# A helical minibinder on a DUF4303 protein

The surface covered by this binder, on the DUF4303 domain-containing protein of *Limosilactobacillus reuteri*, was built mostly from helices. Leucines, alanines and aromatic side chains formed a broad nonpolar patch, bordered by charged residues and exposed loop backbone. The 71-residue minibinder laid its third helix across this patch, with its first two helices making contact alongside.

Target sequence: MNSERVTTDELIIKINSFPKVYAVRNRTYGVCVYQDYESYKKDKASWFMNIDPKATSIAQPFGCNFEGWPEDWSDSDYWNMSVDEAFDMADYLQDMIANLIDRYIATPVFSRDETILSSVTKEALLHQLKGTINNKNLSAEAREACLKYAYGVFSTLCLERDYEATVKPERGVEIVFPN

Starting binder sequence: MPISEEDKERLEKLHEELREKRKKGELTPEELKEAQKEHFKILKPYVKDDVDFVEKVFEFFLDIALALFKQ

Predicted structure:
């Protein structure tokens, strides 16, 4: 049982490394989690969950407001996947986000606002890059666009070797879920 | 439609400018934000149906850069 502490920044960053789902800070409601970025852009009040930065439990009023998992997450057309794959994606997202929330709630409240990011952030960075590379629904131009910008960020952070190792892996390297 | 060689060169120059500023200790968070907007502006015409996906990915990498830049 590995219970790593999670800061609010790390919670947001890690959620945003997963396919579709989008998290952002809200001054009134804490961390607001949307089914996807498009929903956030269309209606900023459309979150399905918000997490109070001072929550010590998932119970209201001292915790998260949770309206249920998005129904679209198990829809094959939403993912452009088979029915079985879409259900697996929904289970994956629900499990990963629930685990992150449990770890966040278990983190002492005053430790949640630290600005020093852990290895969790580098893991999330590489996970997103791998997800972009492996996204079979993404056009070649969109993939190239994402990779070119990602290279710029990696270069600015002196992480070119990690980028190169990820973009040009040896055969047989693990594949993460696509977006 | 493939990204033009002209636009690829614009992106490479932008990256080089950011890297030079970082080496001199002159790179600011505002410049990182402006660079992300310029990358997106240049690349947006090429990504049509995937524009929301690309925008989310760009925001993700920017957020990471800003967080790690503070360290």
């Amino acid at each position: 049982m590995n219970s790593e502490r999670v800061t609010t920044d790390e919670l947001i960053i890690k959620i945003n490394s997963f396919p579709k789902v989008y998290a952002v800070r809200n001054r009134t409601y804490g961390v607001c989690v949307y089914q996807d970025y498009e929903s956030y852009k269309k209606d900023k009040a459309s979150w399905f969950m918000n997490i109070d930065p001072k929550a010590t439990s998932i119970a209201q009023p001292f915790g998260c407001n949770f309206e249920g998992w998005p129904e679209d997450w198990s829809d094959s057309d939403y993912w452009n996947m088979s029915v079985d794959e879409a259900f697996d994606m929904a289970d994956y997202l629900q499990d990963m986000i629930a685990n992150l929330i449990d770890r966040y709630i278990a983190t002492p409240v005053f430790s949640r606002d630290e600005t020093i990011l852990s290895s969790v952030t580098k893991e999330a960075l590489l996970h997103q890059l791998k997800g972009t590379i492996n996204n079979k629904n993404l056009s070649a131009e969109a993939r190239e666009a994402c990779l070119k910008y990602a290279y710029g960020v990696f270069s600015t952070l002196c992480l070119e070797r990690d980028y190169e190792a990820t973009v040009k892996p040896e055969r047989g390297v693990e594949i993460v879920f696509p977006n | 439609m493939p990204i033009s060689e002209e636009d690829k060169e614009r992106l490479e120059k932008l990256h080089e400018e950011l890297r030079e500023k970082r080496k001199k200790g002159e790179l600011t968070p505002e410049e990182l934000k402006e660079a992300q907007k310029e990358h997106f502006k240049i690349l947006k015409p090429y990504v049509k149906d995937d524009v929301d996906f690309v925008e989310k990915v760009f925001e993700f990498f920017l957020d990471i850069a800003l967080a790690l830049f503070k360290q």

All structures and outcomes here were computed, by predicting each complex and scoring its interface, and none was measured. Each trial made one edit to the parent sequence, meaning the best binder so far.

## The aromatic core

Trial 1 made the edit F61W in the middle of helix 3, where the phenylalanine lay among the target's Leu125, Gln128, Tyr149, Ala150 and Val153. The modelled interface improved, and the edit was carried forward. Tryptophan kept those neighbours, reached target Leu129 and Phe154, and formed a hydrogen bond with Gln128. The larger ring probably filled space that phenylalanine had left empty.

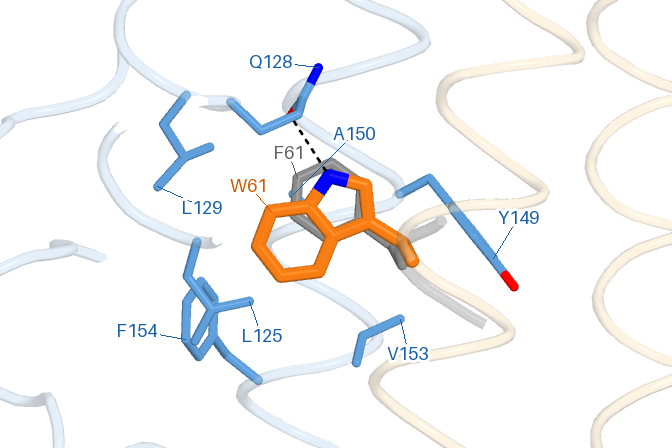
F61W, with the old side chain in gray, the new one in orange, and target residues including Leu125, Gln128, Leu129, Tyr149 and Phe154 in blue. Dashes in these pictures mark polar contacts in a single prediction; the text follows the consensus of the predictions, so the two can differ.

Near the start of the same helix, Phe53 rested against the target's Leu138 and Cys146, and trial 2 tested F53Q. The variant scored far below the parent sequence. It could not be placed reliably on the target, so its contacts were unknown. A flexible, polar amide was presumably a poor substitute for a ring on this nonpolar spot.

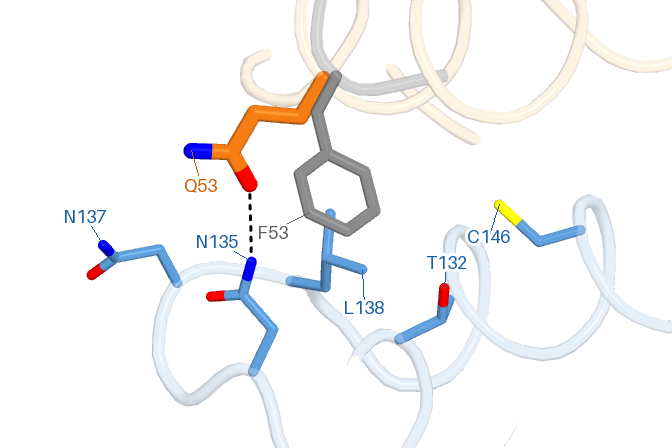
F53Q with target Thr132, Asn135, Asn137, Leu138 and Cys146.

## The flanks and ends of helix 3

Trial 3, K56L, replaced a lysine that lay along the target's Asn16, Tyr22 and Tyr37 and donated hydrogen bonds to the backbone of Phe18 and Val21. The edit was predicted to be severely damaging, and no dependable binding geometry emerged. Leucine offers hydrocarbon but no side-chain donor, so it would likely have left those backbone carbonyls without a partner.

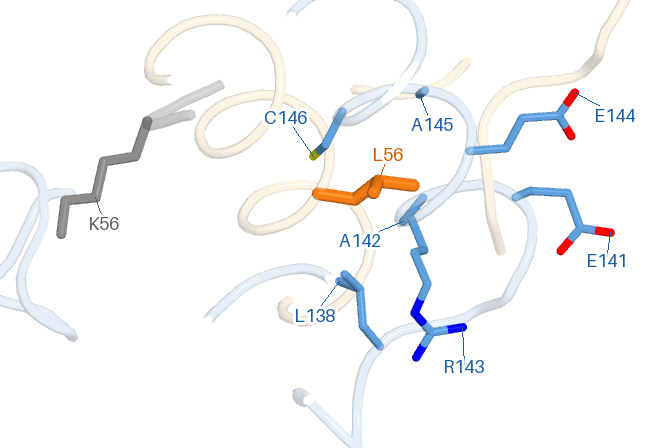
K56L laid onto the parent's pose, with target Leu138 and Glu141 through Cys146 drawn.

At the far end of the helix, Lys70 formed a salt bridge with the target's Asp9 and touched Thr115. With K70T, in trial 4, the modelled interface deteriorated sharply. Threonine made no consistent contact with the target, and binder Trp61 lost its hydrogen bond to target Gln128. The simplest reading was that a short, neutral side chain could not secure this end of the helix to Asp9.

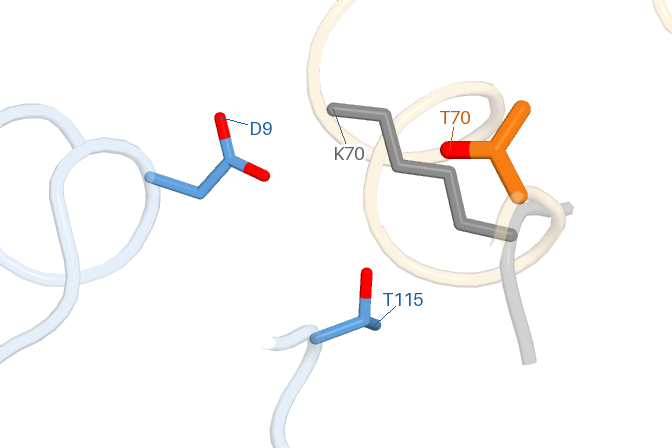
K70T with target Asp9 and Thr115.

Trial 5 reversed a charge with D52R. The aspartate, at the start of helix 3, sat against the target's similarly charged Glu38 while forming a salt bridge with its Lys41. The variant underperformed heavily in silico, and its placement was too uncertain to read contacts from. Any attraction to Glu38 may have been outweighed by putting a bulky positive group beside Lys41.

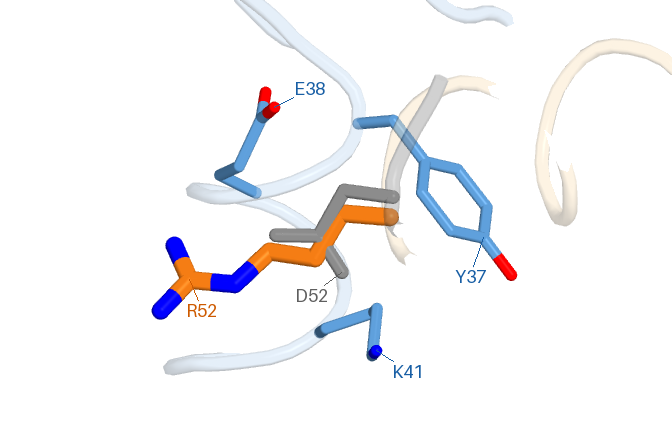
D52R superimposed on the parent's pose, with target Tyr37, Glu38 and Lys41.

Trial 6 introduced E59N two turns along, where the glutamate leaned on the target's Tyr37. This design scored above the parent sequence and replaced it, so later trials carried both F61W and E59N. Asparagine formed hydrogen bonds with target Tyr22 and Tyr37, and binder Ala67 gained a contact with target Leu117. The shorter amide, able both to donate and to accept, seemed better matched to the tyrosine hydroxyls.

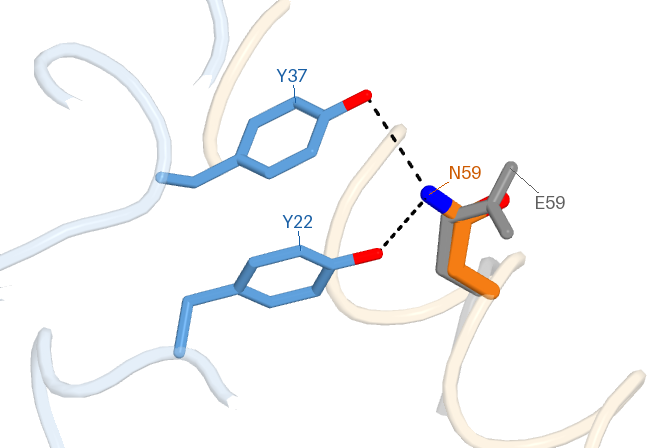
E59N with target Tyr22 and Tyr37.

Trial 7 returned to the lysine paired with target Asp9, this time with K70I. The result was markedly inferior by the score. Isoleucine only grazed target Thr115, while binder Ala67 lost target Leu117 and binder Arg19 lost target Thr156. Since neither a polar nor a nonpolar branched residue could stand in, lysine's charge and reach were probably what mattered.

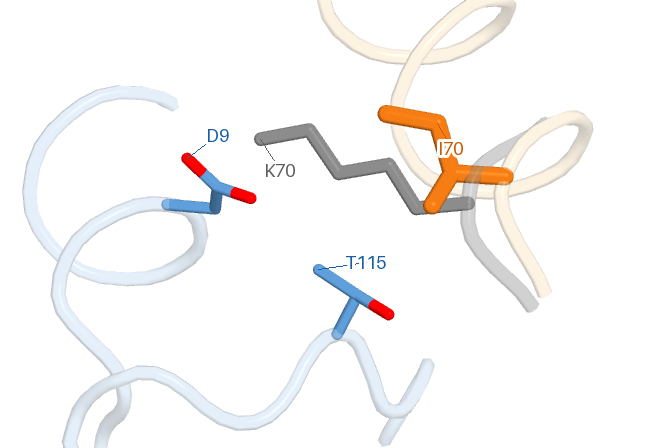
K70I with target Asp9 and Thr115.

Binder Ala65 made only glancing contact with the target's Val153 and Leu157, and trial 8 enlarged it with A65Y. The modelled interface deteriorated. Tyrosine did settle against target Val153 and Thr156, but binder Lys8 lost its salt bridge to target Glu144, and binder Arg19 its packing against target Ser155 and Thr156. The ring may have won its place by nudging helix 1 aside.

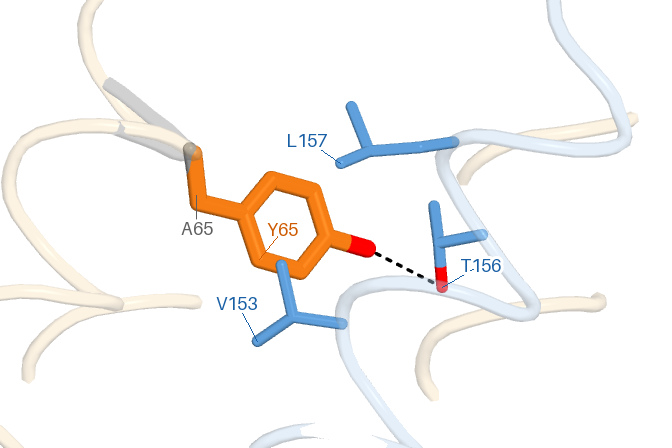
A65Y with target Val153, Thr156 and Leu157.

Trial 9, K56R, kept the positive charge of the lysine that bonded to the backbone of target Phe18 and Val21. It scored below the parent sequence. Arginine preserved those bonds and added another to the backbone of target Asn16, yet binder Trp61 lost its bond to target Gln128, and binder Arg19 its packing against target Ser155. Retaining a donor plausibly explained why arginine cost less than leucine, while its broader head may have shifted the fit.

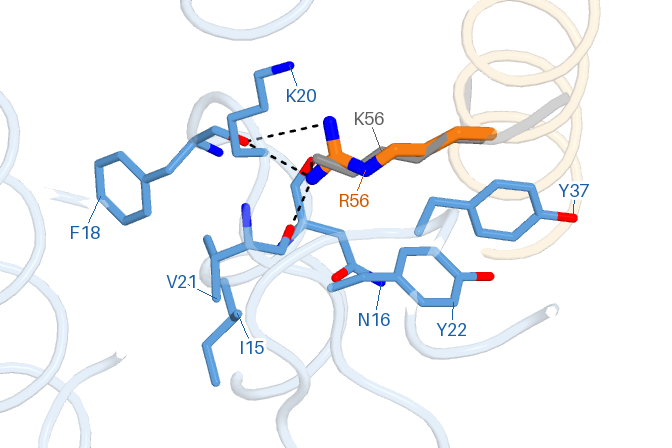
K56R with target Asn16, Phe18, Val21, Tyr22 and Tyr37.

## The rim beside helix 1

Arg22, on the binder's first helix, lay against the target's Leu157. Trial 10 shortened it with R22V, an edit predicted to be strongly damaging. Valine touched target Glu160 instead, as did binder Phe69. Binder Arg19 lost its packing against target Ser155 and Thr156, and binder Trp61 no longer reached target Phe154, suggesting that a change at the rim had disturbed the core.

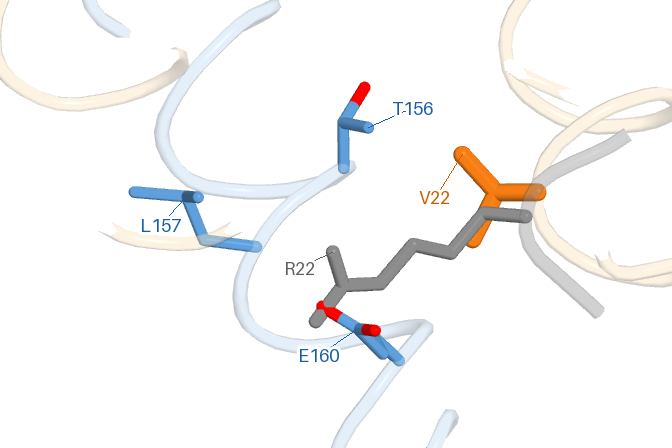
R22V with target Thr156, Leu157 and Glu160.

Trial 11 put a longer nonpolar residue at the same site beside target Leu157, with R22L. This too greatly underperformed in silico. Leucine met target Thr156 and Glu160, but binder Ile3 and Lys8 both let go of target Glu144, and binder Arg19 lost its packing against Ser155. Both replacements gave up Leu157 and set hydrocarbon beside a carboxylate, so a long, positive side chain probably suited this edge better.

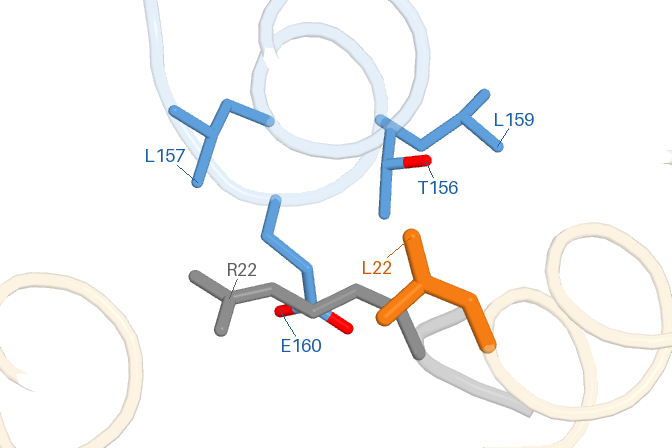
R22L with target Thr156, Leu157, Leu159 and Glu160.

## The alanine face of the target helix

In trial 12, F58L changed a helix 3 ring that covered the target's Ala145 and Tyr149. The design scored far below the parent sequence. Leucine stayed with Tyr149 but no longer reached Ala145. Hydrophobicity alone was apparently insufficient, and spanning both residues may have required the breadth of the ring.

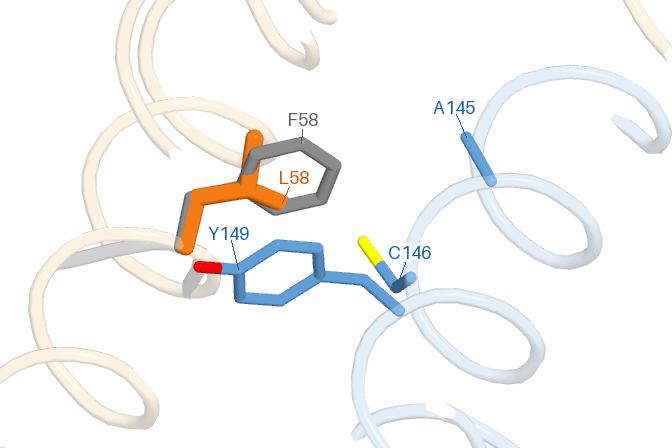
F58L with target Ala145, Cys146 and Tyr149.

Trial 13 made the edit V47N in helix 2, where valine sat against the target's Ala142. The modelled interface deteriorated severely, leaving no trustworthy pose to inspect. Asparagine would bring an amide up against a methyl group that cannot hydrogen-bond with it, and it might also have unsettled the binder's own helical packing.

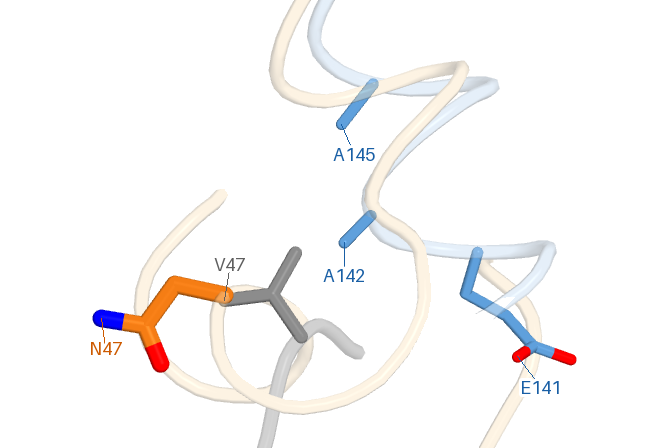
V47N overlaid on the parent's pose, with target Glu141, Ala142 and Ala145.

## Helix 3, from polar edge to centre

Binder Glu55 lay against the target's Tyr37, hydrogen-bonded to it, and formed a salt bridge with target Lys41. Trial 14 reversed its charge with E55R. The edit was predicted to be tolerated, scoring about level with the parent sequence, and was not kept. Arginine still rested on Tyr37, but the polar bonds were gone, as was the bond from binder Asn59 to that tyrosine. New contacts from binder Asp52 to target Tyr37 and binder Lys56 to target Lys20 may have compensated.

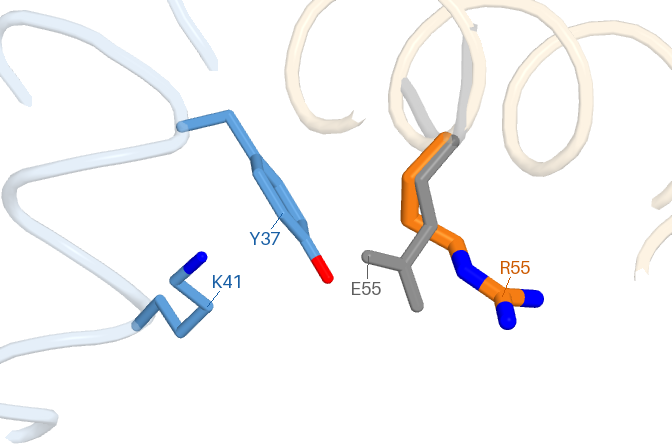
E55R with target Tyr37 and Lys41.

Trial 15, W61Y, exchanged the tryptophan that bonded to target Gln128 in the pocket lined by Leu125, Leu129, Tyr149, Ala150, Val153 and Phe154. The score was essentially unchanged, and the parent sequence kept tryptophan. Tyrosine lost Leu129 and Val153 and touched Gln128 without a hydrogen bond, but still reached Phe154. That shared depth, which phenylalanine had lacked, probably mattered more than the bond.

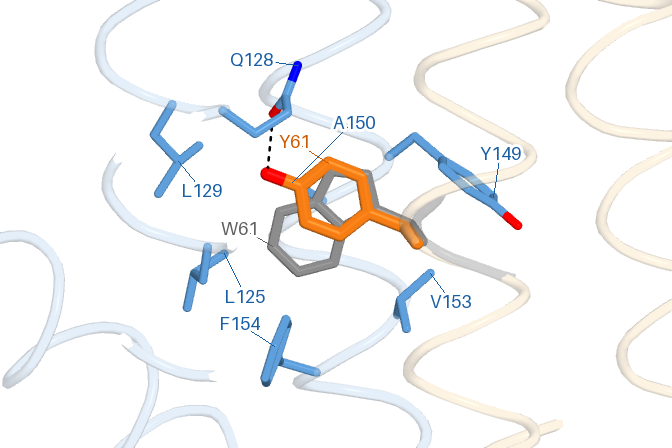
W61Y with target residues including Leu125, Gln128, Tyr149, Ala150 and Phe154.

The neighbouring binder residue, Phe60, bridged two parts of the target, with Ile13, Asn16 and Ser17 on one side and Ala124, Leu125 and Gln128 on the other. F60E, in trial 16, was far inferior by the score. The prediction settled on no reliable arrangement. The likely cost was losing a broad packing surface while forcing a charge into a largely nonpolar site.

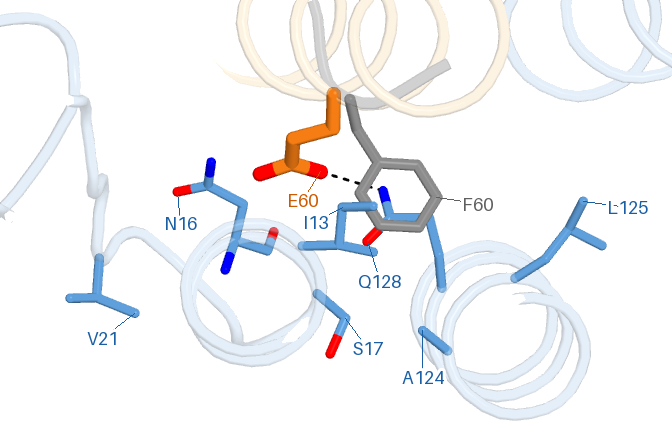
F60E with target Ile13, Asn16, Ser17, Ala124, Leu125 and Gln128.

## The whole interface

The best design carried F61W and E59N. It scored far above the starting binder, and its interface was predicted with confidence.

Final binder sequence: MPISEEDKERLEKLHEELREKRKKGELTPEELKEAQKEHFKILKPYVKDDVDFVEKVFNFWLDIALALFKQ

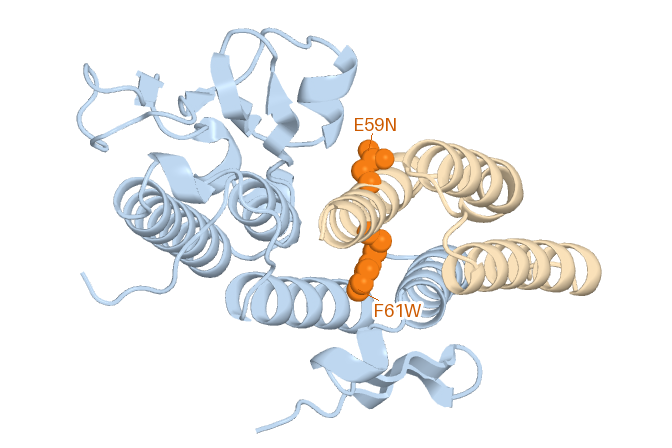
The final complex, with the target in pale blue, the binder in pale orange, and the side chains changed by F61W and E59N as orange spheres.

Against this target, the predictions favored an aromatic face on binder helix 3: phenylalanines at 53, 58 and 60, and tryptophan or tyrosine at 61, long enough to reach target Phe154. Nonpolar Val47 on helix 2 extended that face. Around it, they favored binder Lys56 against the target's loop backbone, Asn59 by its tyrosines, Asp52 by its Lys41, Lys70 by its Asp9, and Arg22 by its Leu157. Binder position 55 accepted either charge.

The changes to avoid, by the same predictions, were making the nonpolar face smaller or more polar, neutralizing the binder's basic residues at 22, 56 or 70, and reversing the charge at 52. Extra bulk at 56 or 65 was also disfavored, with contacts gained locally accompanied by losses elsewhere in the interface.